User: The target is a PadR N-terminal domain-containing transcription regulator from Amycolatopsis.

Target sequence: MRAAREMDRLATTFLIGGTDARFTAVALRRDTGLRSSRMLPLLDEMKRLGWITTEWPETDPARAQCYYRLTERGREELSDA

Starting antibody Fv, numbered sequentially along its heavy (H:) and light (L:) chains: VH: QVQLVQSGAEVKKPGSSVKVSCKVSGGSSSNDVINWVRQAPGQGLEWMGRIIFIRGTTNYAQKFQGRVTITADESTSTAYMELSSLRSEDTAVYYCARMDPFGSLDIWGQGTMVTVSS VL: DIQMTQSPSSLSASVGDRVTITCQASQDIEDFLNWYQHKPGKAPNLLISDADDLQTGVPSRFSGSGSGTHFTFTISSLQPEDIATYYCQHALGTPPVTFGQGTKLEIK

Folding the sequences together gives this model.
Amino acid sequence: MRAAREMDRLATTFLIGGTDARFTAVALRRDTGLRSSRMLPLLDEMKRLGWITTEWPETDPARAQCYYRLTERGREELSDA
Amino acid sequence: QVQLVQSGAEVKKPGSSVKVSCKVSGGSSSNDVINWVRQAPGQGLEWMGRIIFIRGTTNYAQKFQGRVTITADESTSTAYMELSSLRSEDTAVYYCARMDPFGSLDIWGQGTMVTVSS
Amino acid sequence: DIQMTQSPSSLSASVGDRVTITCQASQDIEDFLNWYQHKPGKAPNLLISDADDLQTGVPSRFSGSGSGTHFTFTISSLQPEDIATYYCQHALGTPPVTFGQGTKLEIK
Repeated sequence: MRAAREMDRLATTFLIGGTDARFTAVALRRDTGLRSSRMLPLLDEMKRLGWITTEWPETDPARAQCYYRLTERGREELSDA
Repeated sequence: QVQLVQSGAEVKKPGSSVKVSCKVSGGSSSNDVINWVRQAPGQGLEWMGRIIFIRGTTNYAQKFQGRVTITADESTSTAYMELSSLRSEDTAVYYCARMDPFGSLDIWGQGTMVTVSS
Repeated sequence: DIQMTQSPSSLSASVGDRVTITCQASQDIEDFLNWYQHKPGKAPNLLISDADDLQTGVPSRFSGSGSGTHFTFTISSLQPEDIATYYCQHALGTPPVTFGQGTKLEIK
């Protein structure tokens, strides 16, 4: 299934990252090759499930971007697949 | 799904201020970035500024710096835009819009007409 | 700051025509360029993100292309409901958002 393969690409990126790895949406798009319209709903679902969380940098210049990070729950859930 | 609902139309006198509200509903989008965009009659879309909802951090267009204040109230999921020292040129429809992580304005409020007249 | 120049300012076309609108950025913005449709009395509507990524529910007659500083928006076969003003917008830059001046599209 296309959605399952796309989710698998996102999951792989997060799982290969170390425990403290953080990714911007731009970095995730570059690594996975997913279009924004495909990637953003998947990220929203992962957030809803509590598998990822977002962080905003303490300083927020004009080009502010949030970071995505895998939670403990997300690492457990995605590793079991 | 996520909706942005704005406060109603206002008629103001020159020199006064207006404060427009934008309520975020229908989702768990506490990390929203809310932008304000206006359109004066016969003119194009003009970005005014934005706020990162959870941080309260703002960026303002240079044209509006010093006259615009954008705030957020997390408890009510509402953003506000206040424009002071109103002039007739500020007559416009004011929109709030949510920005996605790539900078697209994917969800818009219905617009608020502000009329500034002597 | 990044400037966006849109061309033409207005155009008239017949139903079924191919319509092309261009957008020029003053600096390289990669593919961080969006297209909006704005009809009177309605909120603007995001049609295309990231230069060529068609939003869900947007008819396939709409398309976008380009990267860097030169971008193109196309309606392959104009429909009566496509009467609107169209805007390009850069993202992830300084300032965070800048719109082109708009292209008013009318039906002959």

Model: All the structures and binding effects discussed here are inferred by computation, not observed.

User: Predict the outcome of H:Phe102Ser on complex formation with the target.

Model: Complex formation is predicted to be disfavoured. In CDR-H3, H:Phe102 nestles among the target's helical residues Ala25, Val26, Arg29, Ser36, Met39 and Leu40. Serine only grazes Ser36 and Leu40, and a new backbone hydrogen bond between L:Asp52 and target Arg35 does not compensate. This largely nonpolar pocket probably needs a bulky hydrophobic side chain to fill it. The starting design remains the parent.

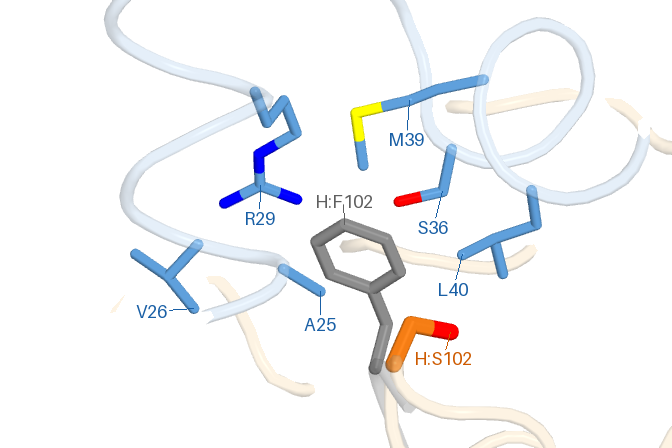
H:Phe102Ser beside target Ala25, Val26, Arg29, Ser36, Met39 and Leu40, with the old side chain gray, the new one orange and target residues blue. Throughout, dashed lines are the polar contacts of just the one model drawn; some don't hold up in repeat predictions, and the text doesn't count them.

User: Would you expect L:Asp52Ser to destabilise the complex?

Model: Yes, the complex is predicted to be destabilised. L:Asp52, in CDR-L2, forms a salt bridge with Arg35 in a target loop. Serine is shorter and uncharged, and makes no lasting contact with the target. The lost charge pair is the likely cost, and the aspartate stays.

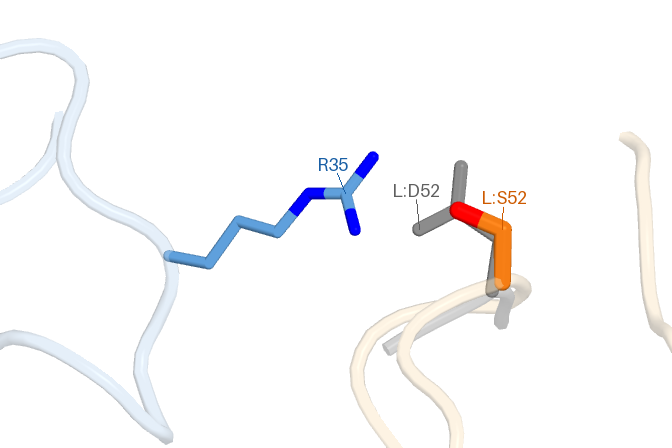
L:Asp52Ser with target Arg35.

User: State how L:Asp31Ser alters the interaction between binder and target.

Model: The modelled interaction is diminished. L:Asp31, in CDR-L1, pairs with target Arg29, which serine hardly reaches. Elsewhere, the salt bridge from L:Glu30 to target Arg30 disappears, as does the hydrogen bond from H:Arg55 to the backbone of target Trp56. Target Arg35 gains a salt bridge with L:Asp53 and a backbone hydrogen bond with L:Asp52. With so much shifting, the penalty may reflect the wider rearrangement as well as the missing carboxylate. The parent is unchanged.

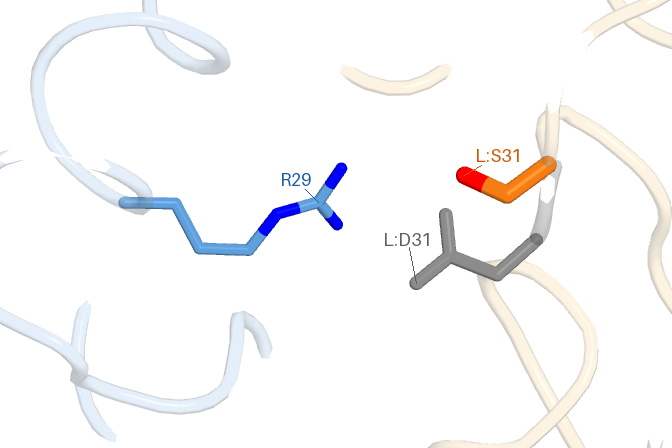
L:Asp31Ser with target Arg29.

User: Does L:Leu92Ile impair binding to the target?

Model: Yes, binding is predicted to be impaired. The backbone of L:Leu92, in CDR-L3, hydrogen-bonds to target Arg63. In the mutant that bond gives way to simple packing against the same arginine. Isoleucine branches closer to the main chain than leucine does, which may nudge the loop out of hydrogen-bonding position. Leucine is retained.

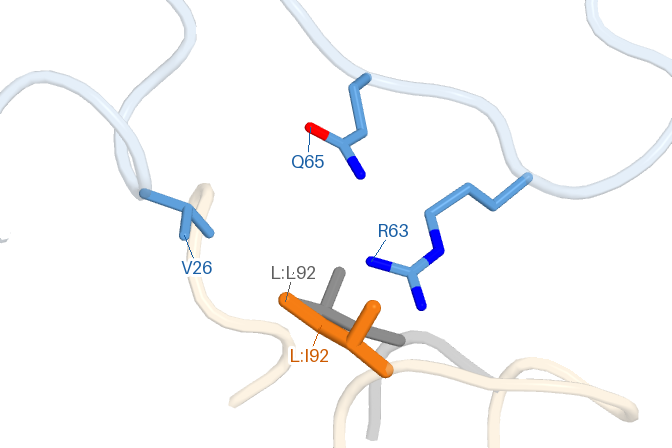
L:Leu92Ile with target Val26, Arg63 and Gln65.

User: Categorise L:Glu30Tyr: affinity-enhancing, affinity-reducing or affinity-neutral.

Model: Affinity-reducing, by prediction. L:Glu30, in CDR-L1, makes a salt bridge with Arg30 on a target helix. An aromatic ring can stack against arginine, but this tyrosine finds no stable partner on the target. L:Thr94 comes to rest against target Arg63, apparently too little to offset the lost charge pair. The replacement is dropped.

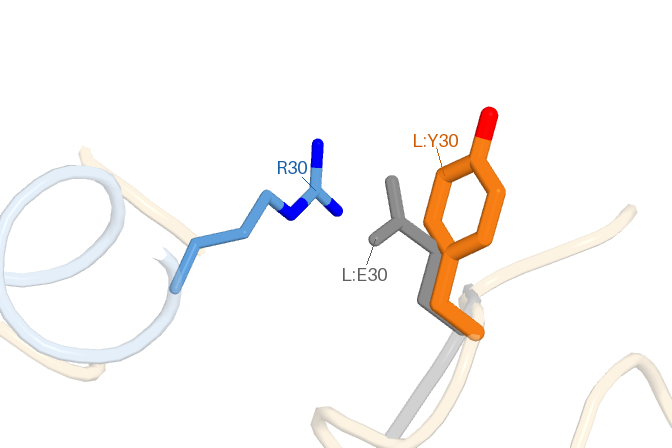
L:Glu30Tyr with target Arg30.

User: What does L:Asp31Lys do to complex formation?

Model: It is predicted to disfavour it. The aspartate's salt bridge with target Arg29 goes, and lysine holds no contact in its place. The bridges from L:Glu30 to target Arg30 and from L:Asp52 to target Arg35 go too. A positive charge facing this arginine-rich surface is plausibly repelled, unsettling the neighbouring pairs. The starting design is still the parent.

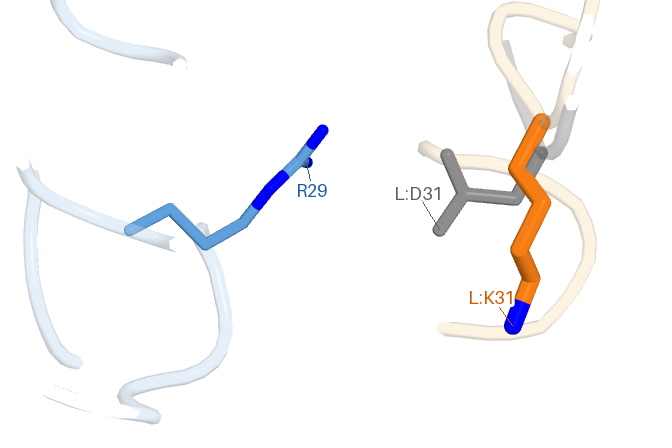
L:Asp31Lys with target Arg29.

User: Would you expect H:Ile54Arg to destabilise the complex?

Model: No, predicted stability stays about the same. H:Ile54, in CDR-H2, lies against Trp56 in a target loop, whereas arginine merely brushes target Thr54. Giving up that hydrophobic contact costs little, which suggests that this position contributes only modestly. With no clear gain, the parent keeps isoleucine.

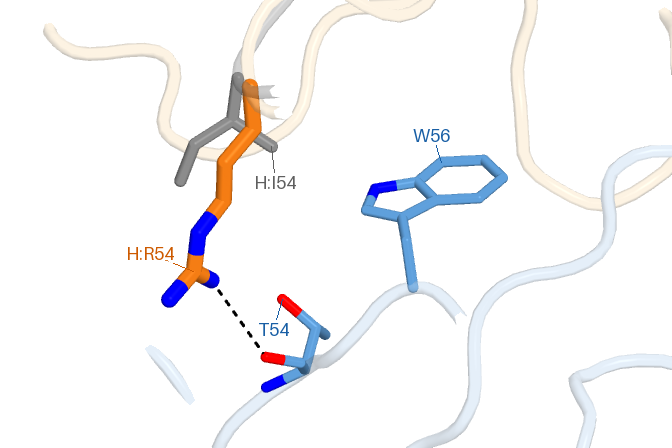
H:Ile54Arg with target Thr54 and Trp56.

User: How does H:Asn31Asp alter the interaction?

Model: The modelled interaction is enhanced. H:Asn31, in CDR-H1, hydrogen-bonds to Thr54 on a target strand. Aspartate keeps that bond, sits snugly against the threonine, and adds a hydrogen bond to target Trp56 and a salt bridge with target Lys47. The two side chains are nearly the same shape, so the benefit probably comes from the carboxylate, which can both accept hydrogen bonds and pair with the lysine's charge. This mutant becomes the parent.

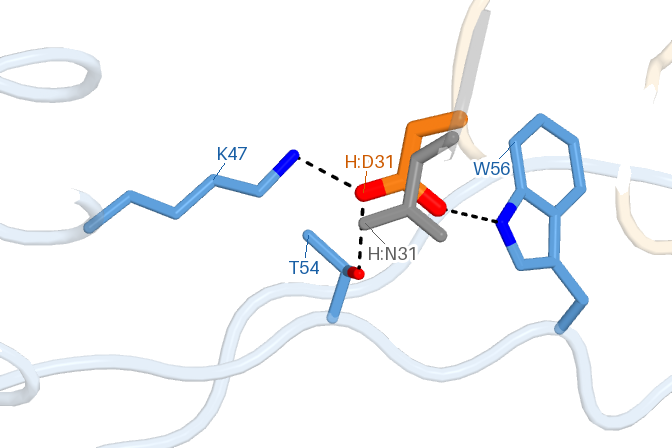
H:Asn31Asp with target Lys47, Thr54 and Trp56.

User: Does H:Pro101Leu impair binding?

Model: Yes, predicted binding is severely impaired. H:Pro101, in CDR-H3, touches target Leu40. Leucine keeps that contact and also reaches target Ala25 and Tyr68, while L:Asp50 gains packing against target Arg29 and a hydrogen bond to the backbone of target Ser36. These added contacts do not explain the result. One possibility is that proline's rigid ring holds the loop in the shape that presents H:Phe102 to its pocket. Proline stays.

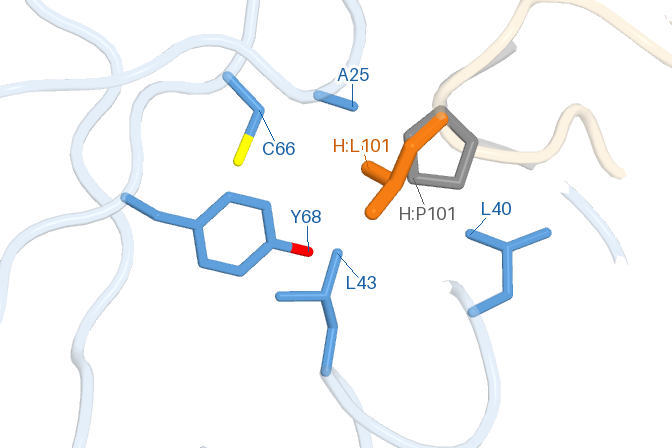
H:Pro101Leu with target Ala25, Leu40, Leu43, Cys66 and Tyr68.

User: Is H:Arg55Leu affinity-enhancing, affinity-reducing or affinity-neutral?

Model: It is predicted to be affinity-enhancing. In the parent, H:Arg55 of CDR-H2 leans on target Trp56 and hydrogen-bonds to the backbone of target Trp56 and Glu58. Leucine gives up those bonds and settles against target Trp56 and Thr59, while H:Pro101 picks up contact with target Ala25. A compact nonpolar side chain may suit the tryptophan's surroundings better than a long, flexible, charged one, whose hydrogen bonds must compete with water. The new parent carries both H:Asn31Asp and H:Arg55Leu.

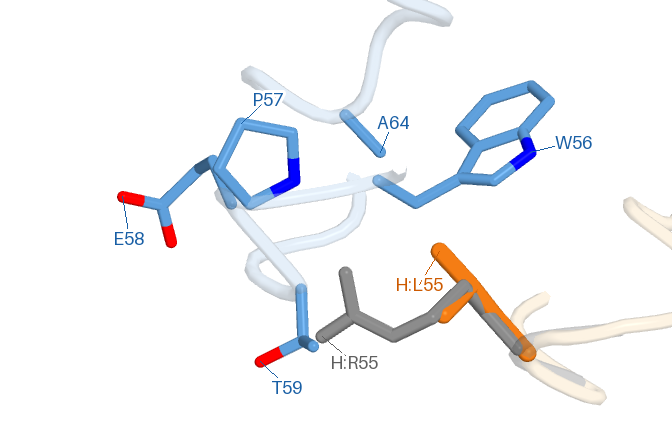
H:Arg55Leu with target Trp56, Pro57, Glu58, Thr59 and Ala64.

User: Predict the effect of H:Asp31Asn on complex formation.

Model: Complex formation is predicted to be disfavoured. Restoring asparagine preserves the hydrogen bond to target Thr54 but sacrifices the close packing there, the hydrogen bond to target Trp56 and the salt bridge with target Lys47. The carboxylate's advantage therefore appears to hold with H:Leu55 present, and aspartate is kept.

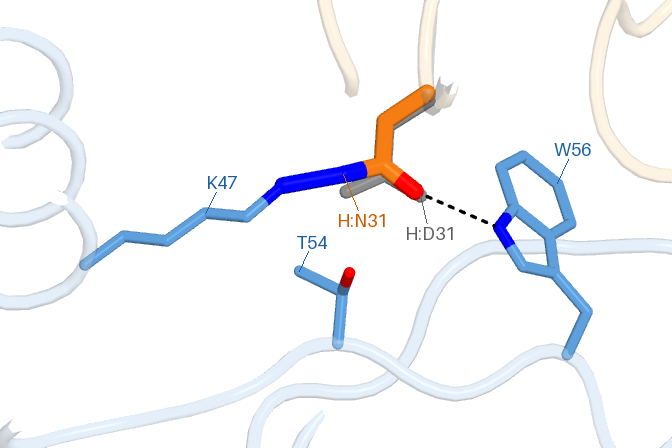
H:Asp31Asn with target Lys47, Thr54 and Trp56.

User: Would you expect H:Asp31Leu to destabilise the complex?

Model: Yes, the complex is likely destabilised, according to the prediction. Leucine keeps none of the aspartate's contacts with target Lys47, Thr54 and Trp56, and nearby H:Ser29 loses its hydrogen bond to that lysine. H:Val33 gains contact with the tryptophan, but not enough to compensate. Together with the asparagine result, this suggests that the site rewards a negative charge more than similar size or hydrophobicity. The parent stands.

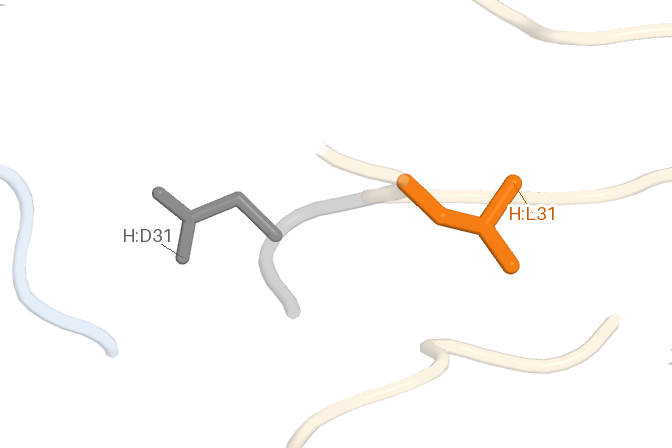
H:Asp31Leu, with the old binder laid onto the new pose and no target residue near enough to be drawn.

User: State how H:Ile54Val alters the interaction.

Model: The modelled interaction is essentially unaltered. Valine is a carbon shorter than isoleucine and still rests against target Trp56. Since arginine was also tolerated here, the position seems fairly indifferent to its side chain. Isoleucine remains.

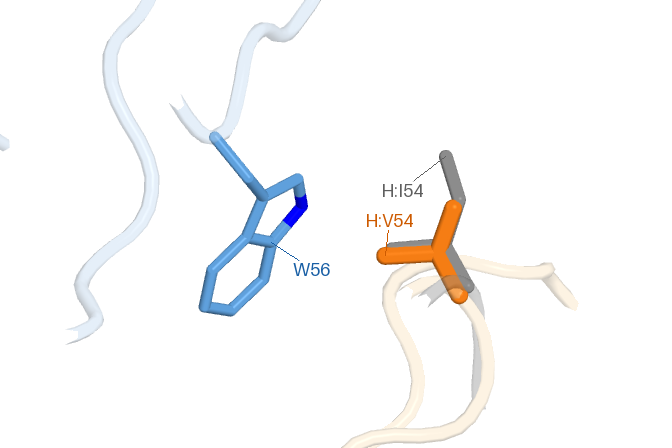
H:Ile54Val with target Trp56.

User: Does L:Asp31Ser impair binding in the current parent?

Model: No, predicted binding is left about intact. Once again the salt bridge with target Arg29 dwindles to a faint touch. L:Asp53 also loses its salt bridge with target Arg35 and gains a hydrogen bond to the backbone of target Ser36. The same replacement was unfavourable in the starting design, and the contacts do not fully explain the difference. The two heavy-chain replacements may make the complex less reliant on this charge pair. The mutant offers no clear advantage and is not carried forward.

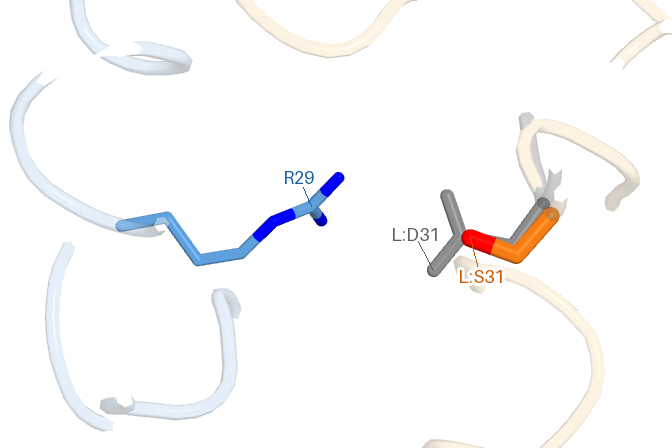
L:Asp31Ser in the current parent, with target Arg29.

User: Categorise L:Pro95Trp by its effect on affinity.

Model: Affinity-neutral, by prediction. L:Pro95, in CDR-L3, only skims target Pro61, and tryptophan makes no persistent contact despite its size. The position probably lies at the fringe of the interface, where a large ring adds little. The parent keeps proline.

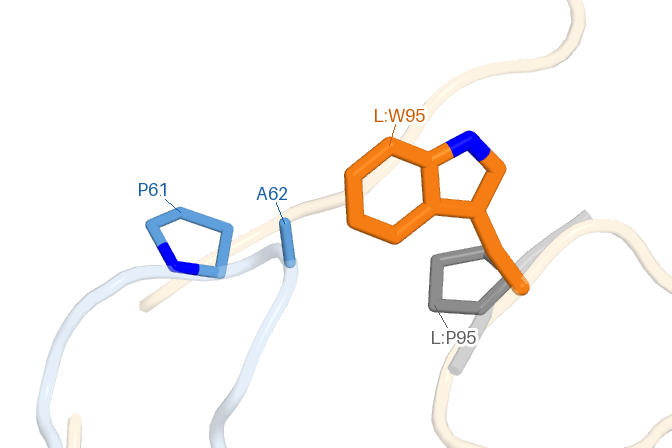
L:Pro95Trp with target Pro61 and Ala62.

User: Which design is best overall?

Model: The one carrying H:Asn31Asp and H:Arg55Leu. It is predicted to bind far better than the starting design, and its interface is modelled with confidence.

Its sequence is: VH: QVQLVQSGAEVKKPGSSVKVSCKVSGGSSSDDVINWVRQAPGQGLEWMGRIIFILGTTNYAQKFQGRVTITADESTSTAYMELSSLRSEDTAVYYCARMDPFGSLDIWGQGTMVTVSS VL: DIQMTQSPSSLSASVGDRVTITCQASQDIEDFLNWYQHKPGKAPNLLISDADDLQTGVPSRFSGSGSGTHFTFTISSLQPEDIATYYCQHALGTPPVTFGQGTKLEIK

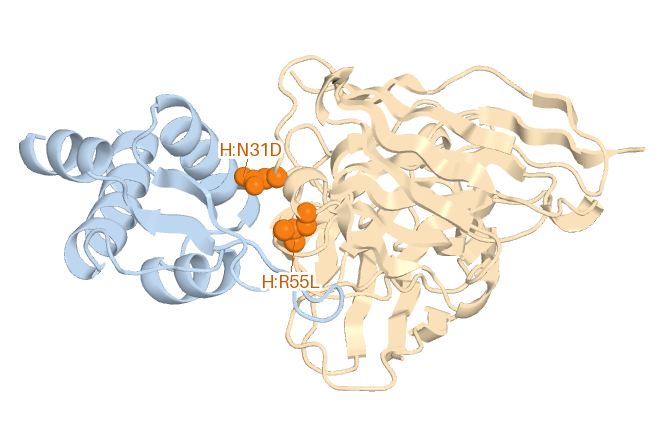
The whole final complex, with the target pale blue, the binder pale orange and the side chains that differ from the start as orange spheres.

User: What does this target want from a binder?

Model: The predictions favour a hydrophobic centre with acidic residues on either side. H:Phe102 fills the helical pocket around target Val26, Met39 and Leu40, with proline preferred beside it at H:101. Aspartate at H:31 engages target Lys47, Thr54 and Trp56, supported by a hydrogen bond from H:Ser29 to the lysine. Target Trp56 is covered by H:Ile52, H:Ile54 and H:Leu55, with leucine favoured over arginine at H:55. H:Thr57 and H:Asn59 meet target Pro61, though neither was varied.

On the light chain, the predictions favour carboxylates facing the target's arginines. In the final model L:Asp31 and L:Asp50 pair with target Arg29, and L:Asp53 with target Arg35, although serine is tolerated at L:31 in this background. L:Glu30, L:Asp52 and L:Leu92 are not among the final model's contacts, but replacing each weakened predicted binding in the starting design, so they are sensible to keep.

The predictions argue against serine at H:102, a neutral side chain at H:31, a positive charge at L:31 and, most strongly, leucine at H:101, despite its extra contacts. H:54 and L:95 tolerate the replacements tried, with no clear predicted gain.